The target is a DUF559 domain-containing protein from Sphingomonadales.

Target sequence: MARRLRRDMTDAERRMWTLLRENFPEARFRRQVPLLQYIADFASHRVRLVIEVDGSQHDVQVDAARTAAIEGQGYRVIRFTNYDVLTAEEGVFMVIDSAIRDAHPHPTLLHQGGGH

Starting minibinder sequence: SKYAFFVMPGEALLKLVGDNPKIAKAELEASPKLSREYEIFKRLFKEGKEKGSASEEDADTLIKIAVKIFKVVKKALEAQ

Structure prediction before any mutation:
């Protein structure tokens, strides 16, 4: 049972998880978060942000339906490829930081997440 | 690929600069090199947005400049 439910993270997912924990601890991101019939790679209920790391070939119609459903629950979805995470991690940080800032413009809550 | 990714960091930079125009202006004016890089960023970003794509080299340049300016402006903002 537990072995069939357990999934190892890819290298890109591991890098994203490390990035999220180290730079955005106050957002309280969690891994493998159930939302509707989907399991989001990473989600913060506090800032209502879902982060997806995709390693496989992109299916625009499947992704659009998934994104629309999750956004209908009040979440913003940001999707990165494995390549983005593995080769442009600082740009990935910028995008996440900007999204968190947009969701919570109050500087005390999020501003102290450090300066990359 | 990198060419597809440049849009999100580029927009994040423009939002930070647009939300903090005095700080951004001060930082760019203090560094002629950074100011020249920002002009390069703006040109490449506009071209890439209009084409819907950018070469890997241009996307890499865009992202690197965007990260550099973002760090400078964010640090100055946090120092206030």
């Amino acid at each position: 049972m537990a072995r069939r439910l357990r999934r190892d993270m890819t290298d890109a997912e591991r890098r994203m998880w490390t990035l999220l924990r180290e730079n955005f601890p106050e957002a309280r991101f969690r891994r493998q978060v159930p939302l509707l019939q989907y399991i989001a790679d990473f989600a913060s209920h506090r800032v209502r942000l879902v982060i997806e790391v995709d390693g496989s070939q992109h299916d625009v119609q499947v992704d659009a339906a998934r994104t629309a459903a999750i956004e209908g629950q009040g979440y913003r979805v940001i999707r990165f490829t494995n390549y983005d995470v593995l080769t442009a991690e600082e740009g990935v940080f910028m995008v996440i930081d900007s999204a968190i800032r947009d969701a919570h413009p109050h500087p005390t809550l999020l501003h102290q997440g450090g300066g990359h | 690929s990198k060419y597809a990714f440049f849009v999100m960091p580029g927009e994040a930079l423009l939002k930070l600069v647009g939300d903090n125009p005095k700080i951004a202006k001060a930082e760019l004016e203090a560094s002629p090199k950074l100011s020249r890089e920002y002009e390069i960023f703006k040109r490449l970003f506009k071209e890439g947005k209009e084409k819907g794509s950018a070469s890997e080299e241009d996307a890499d340049t865009l992202i690197k400049i965007a990260v550099k300016i973002f760090k400078v402006v964010k640090k100055a903002l946090e120092a206030q």

All structures and binding outcomes here are computed predictions, not laboratory measurements.

## Variant 1

Binder leucine 13 changes to valine and phenylalanine 70 to methionine. The predicted effect is strongly negative. Originally, Leu13 grazes target Met94, and Phe70 rests against target Met94 and Asp97. The variant cannot be placed reliably, and neither mutation can be blamed alone. The starting design remains the template, the best design so far.

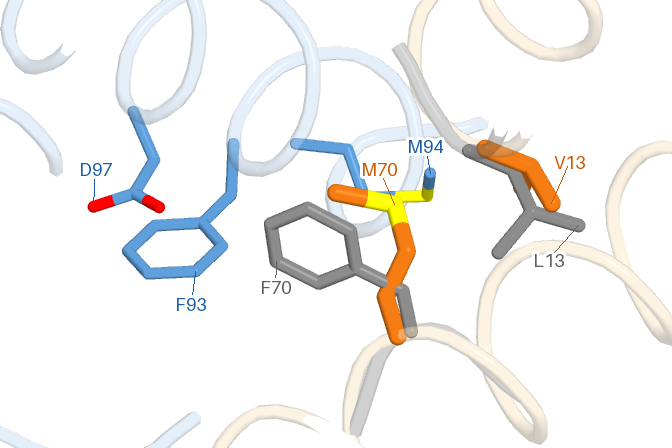
Leucine 13 to valine and phenylalanine 70 to methionine, overlaid on the template's pose, with old side chains gray, new ones orange and target Phe93, Met94 and Asp97 blue. Each close-up shows one of several predicted models, with close polar atoms joined by dashes; the text goes by what most predictions agree on, which may be fewer bonds.

## Variant 2

Mutating leucine 16 to phenylalanine gives a better predicted binder. In helix 1, Leu16 has no consistent contact, whereas the larger ring just reaches target Arg101. The benefit may be indirect: binder Leu13 now packs against target Met94 and binder Lys74 against Arg101, while Tyr3 replaces Lys2 against target Tyr83. This becomes the template.

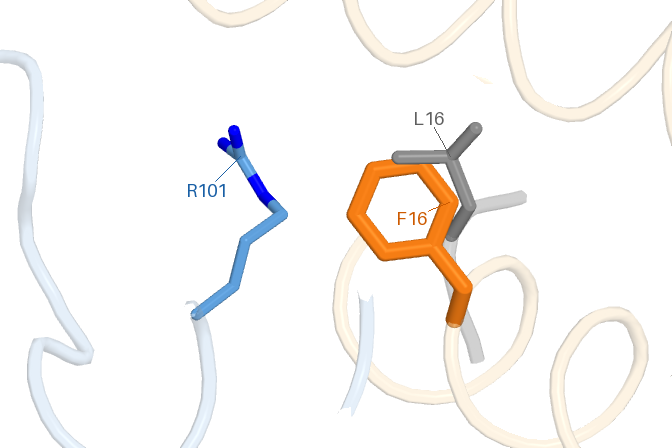
Leucine 16 to phenylalanine, beside target Arg101.

## Variant 3

Leucine 13 changes to tryptophan and lysine 74 to methionine, and the modelled interaction gets much weaker. In the template, Leu13 meets target Met94 and Lys74 forms a salt bridge with target Asp97. One mutation adds bulk and the other removes charge, but without a dependable model of the complex, the cause stays open.

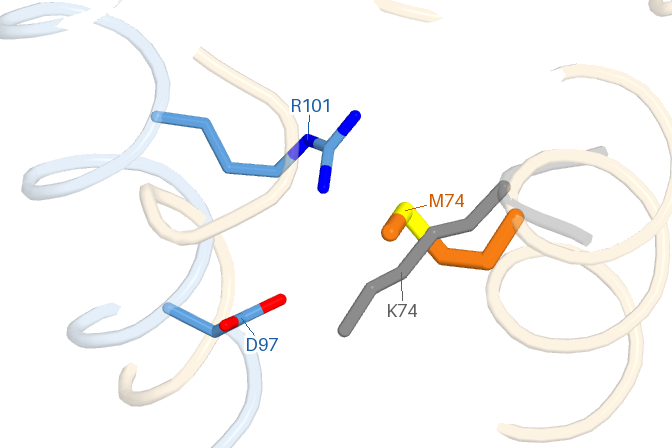
Lysine 74 to methionine, overlaid on the template's pose near target Asp97 and Arg101.

## Variant 4

Changing phenylalanine 5 to leucine makes a poorer predicted binder. Leu5, in helix 1, lies against target Phe80, Asp84 and Val92. Phe5 touches these in the starting design but has no consistent contact in the present template, so the contacts do not explain the loss.

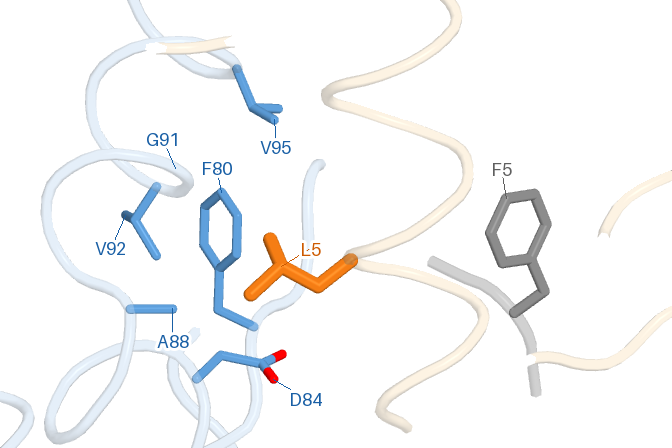
Phenylalanine 5 to leucine, with the template overlaid on the variant's pose, near target Phe80, Asp84 and Val92.

## Variant 5

Lysine 74 to asparagine has a strongly negative predicted effect. In helix 4, Lys74 pairs with target Asp97 and lies against the like-charged Arg101. Asn74 trades these contacts for a hydrogen bond to Arg101. Binder Phe70 also loses Asp97, and binder Tyr3 loses target Tyr83, so the cause may be wider loosening rather than the missing salt bridge itself.

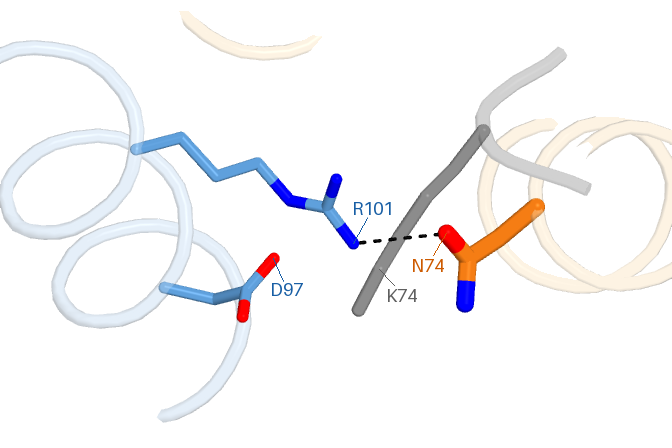
Lysine 74 to asparagine, with target Asp97 and Arg101.

## Variant 6

With phenylalanine 70 changed to tyrosine, the modelled interaction gets stronger. This helix 4 residue keeps its packing against target Met94 and Asp97, reaches Ser98, and adds hydrogen bonds to Asp97 and the Ser98 backbone. A polar tip on a nonpolar body probably suits this mixed surface. Tyr70 joins the template.

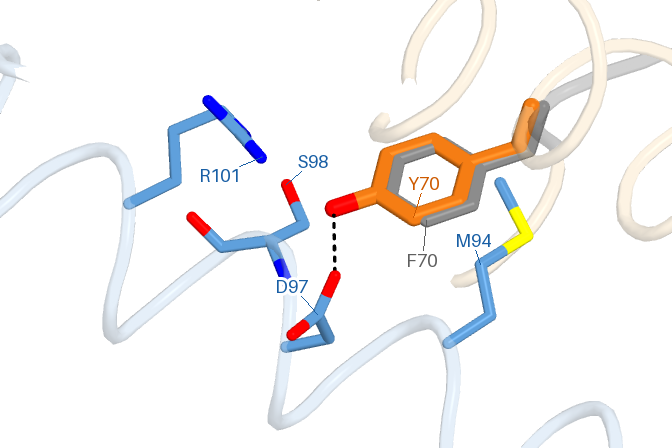
Phenylalanine 70 to tyrosine, with target Met94, Asp97, Ser98 and Arg101.

## Variant 7

Methionine 8 to isoleucine, together with alanine 66 to methionine, gives a much poorer predicted binder. Met8 spans target Phe80 and Val95, but the shorter, branched isoleucine reaches only Val95. Position 66 still touches target Met94, while binder Leu13 and Val67 lose it. Lost reach, crowding around Met94, or both could be responsible.

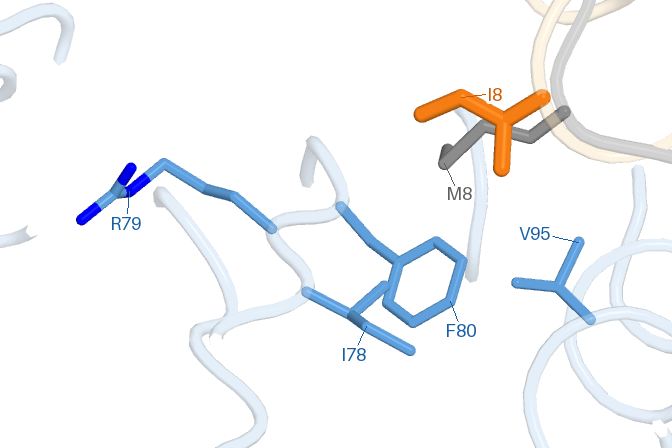
Methionine 8 to isoleucine, near target Ile78, Phe80 and Val95.

## Variant 8

Lysine 2 changes to serine and proline 9 to tryptophan, with a strongly negative predicted effect. In the template, Lys2 only brushes target Tyr83, and Pro9 sits against target Val95. Tryptophan may be too large there, but the variant's placement is uncertain and neither mutation is tested alone.

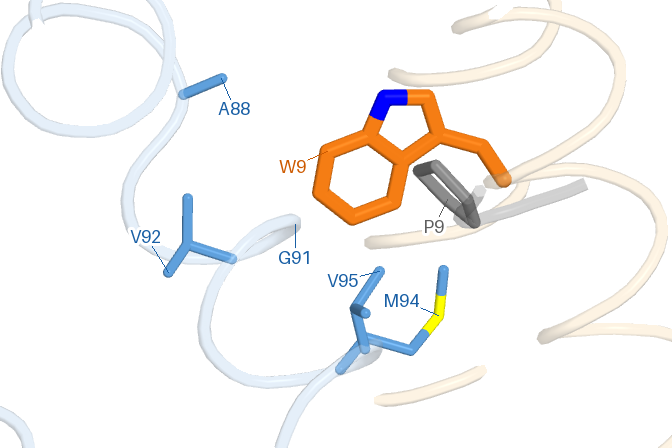
Proline 9 to tryptophan, near target Gly91, Met94 and Val95.

## Variant 9

On mutating leucine 13 to isoleucine and glutamate 56 to valine, the modelled interaction becomes far weaker. Packing against target Met94 fades to a light touch with Ile13, and nonpolar Val56 cannot keep glutamate's hydrogen bond to target Tyr83. Either loss could matter.

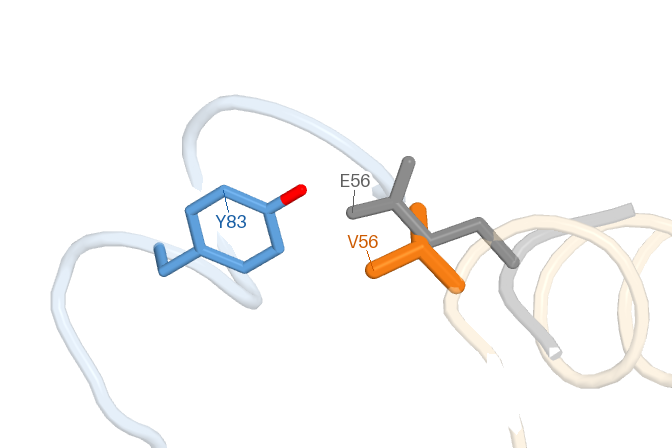
Glutamate 56 to valine, beside target Tyr83.

## Variant 10

Glutamate 78 to aspartate is predicted to be roughly neutral. Both acids form a salt bridge from helix 4 to target Arg101, so the shorter one apparently reaches far enough. The template keeps Glu78.

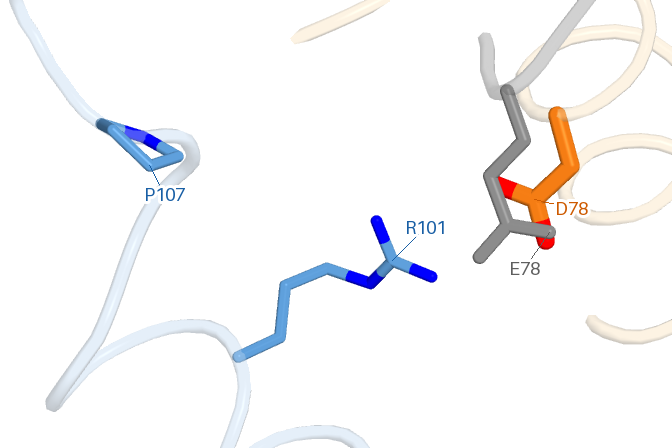
Glutamate 78 to aspartate, with target Arg101 and Pro107.

## Variant 11

Proline 9 changes to valine and lysine 74 to threonine, and the predicted effect is positive. Position 9 shifts from target Val95 to Met94, and valine supplies the backbone amide hydrogen that proline lacks, possibly steadying helix 1. Thr74 gives up the salt bridge to target Asp97 but removes a positive charge beside target Arg101, which it only skims. Arg101 gains a hydrogen bond to binder Tyr70 and loses its bridge to binder Glu78, while binder Val67 leaves Met94. Both mutations enter the template.

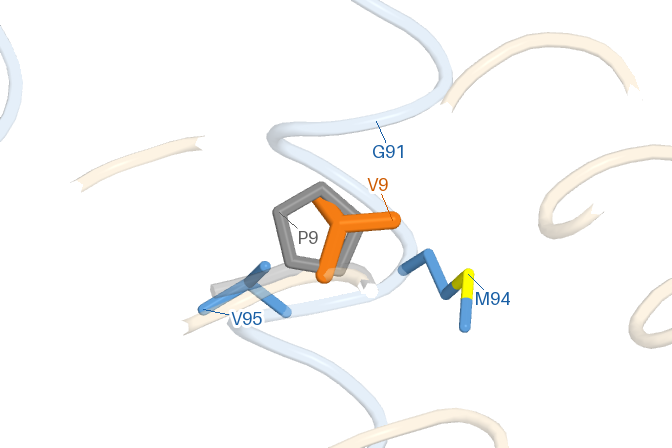
Proline 9 to valine, with target Gly91, Met94 and Val95.

## Variant 12

Combining phenylalanine 5 to glutamate with leucine 77 to alanine yields a far poorer predicted binder. Phe5 covers target Phe80, Asp84, Ala88, Gly91 and Val92. Glu5 hydrogen bonds to the Val92 backbone, but covers less of this largely nonpolar patch and brings negative charge near Asp84. That mismatch is a plausible cause, although binder positions 77 and 16 also lose contact with target Arg101.

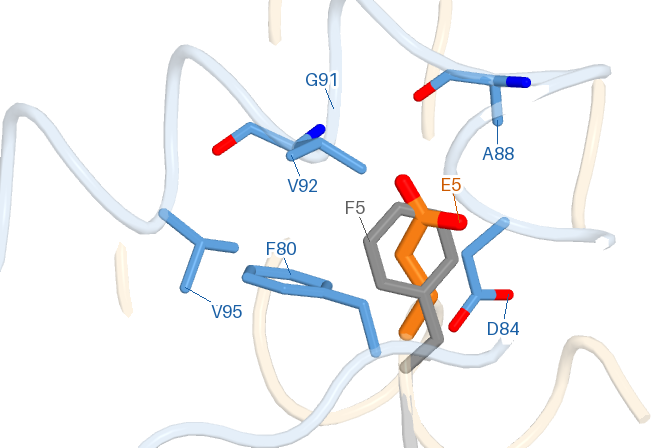
Phenylalanine 5 to glutamate, among target Phe80, Asp84, Ala88, Gly91 and Val92.

## Variant 13

Valine 9 to isoleucine leaves the modelled interaction about the same. Contact moves from target Met94 to Gly91 and Val95, suggesting that either modest hydrophobic side chain fits. Val9 stays.

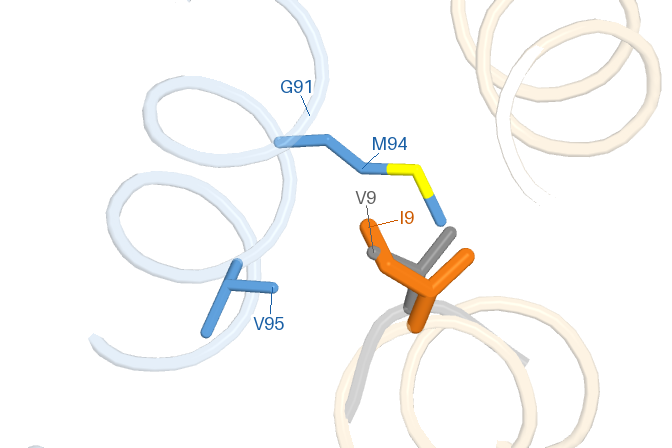
Valine 9 to isoleucine, with target Gly91, Met94 and Val95.

## Variant 14

Leucine 13 changes to phenylalanine and tyrosine 70 to glutamate, with little net predicted effect. Both positions still pack against target Met94, but tyrosine's hydrogen bonds to target Asp97 and Arg101 disappear. Those bonds may be dispensable, or Phe13 may compensate. Neither mutation is kept.

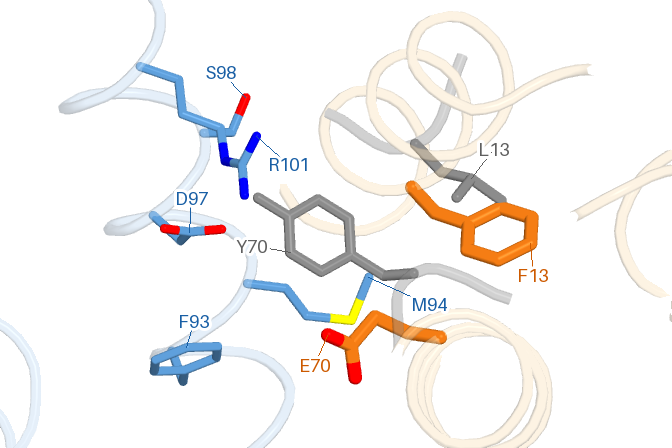
Leucine 13 to phenylalanine and tyrosine 70 to glutamate, near target Met94, Asp97 and Arg101.

## Variant 15

Tyrosine 70 to arginine gives a comparable predicted binder. Arg70 lies along target Phe93 and Met94 and replaces tyrosine's hydrogen bonds with a salt bridge to target Asp97. Repulsion from nearby target Arg101 may offset that attraction. The template retains Tyr70.

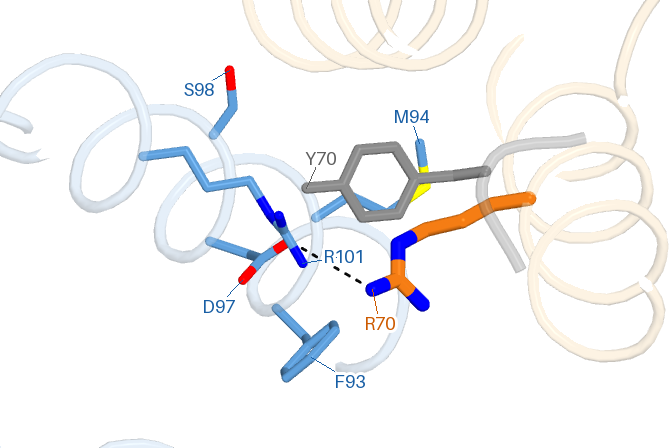
Tyrosine 70 to arginine, with target Phe93, Met94, Asp97 and Arg101.

## Variant 16

Returning threonine 74 to lysine has an essentially neutral predicted effect. The salt bridge to target Asp97 comes back, as does the like charge beside target Arg101, and the two may cancel. This points to Val9 as the main source of the gain in variant 11. Thr74 stays.

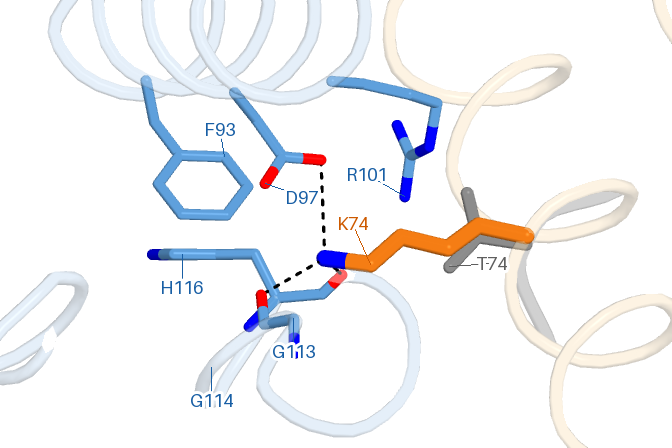
Threonine 74 to lysine, near target Asp97 and Arg101.

## The final design and the target's preferences

Variant 11 is the best overall and a far better predicted binder than the start. It carries Val9, Phe16, Tyr70 and Thr74.

Final sequence: SKYAFFVMVGEALLKFVGDNPKIAKAELEASPKLSREYEIFKRLFKEGKEKGSASEEDADTLIKIAVKIYKVVTKALEAQ

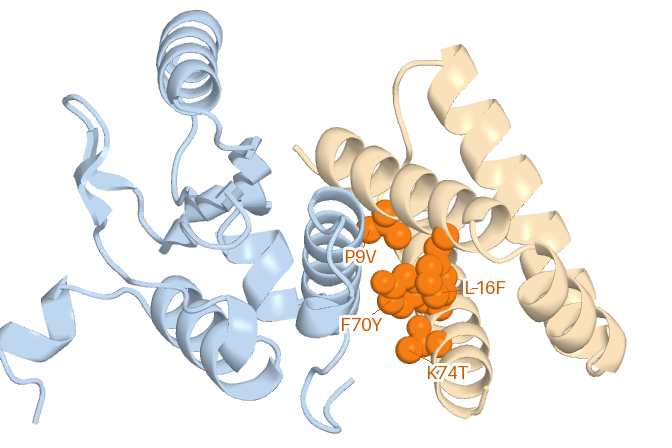
The final complex, with the target pale blue, the binder pale orange and side chains that differ from the start as orange spheres.

The predictions favor a hydrophobic face on binder helix 1: an aromatic Phe5 over target Phe80 and Val92, a long Met8 reaching target Phe80 and Val95, and valine or isoleucine at position 9. Target Met94 is central, surrounded by binder Val9, Leu13, Ala66 and Tyr70. Binder Phe16 extends the packing to target Arg101.

On helix 4, they favor a side chain at position 70 that packs against Met94 and ends in a polar group, such as tyrosine or arginine. Position 74 accepts threonine or lysine. Binder Glu56, Lys71 and Lys15 make polar contacts with target Tyr83, Glu90 and Asp102, respectively, though none is tested alone.

The predictions argue against leucine at binder position 5 and asparagine at 74. Less certainly, because the evidence comes from paired mutations, they also disfavor an acid at 5, tryptophan at 9 or 13, and beta-branched side chains at 8, 13 or 56.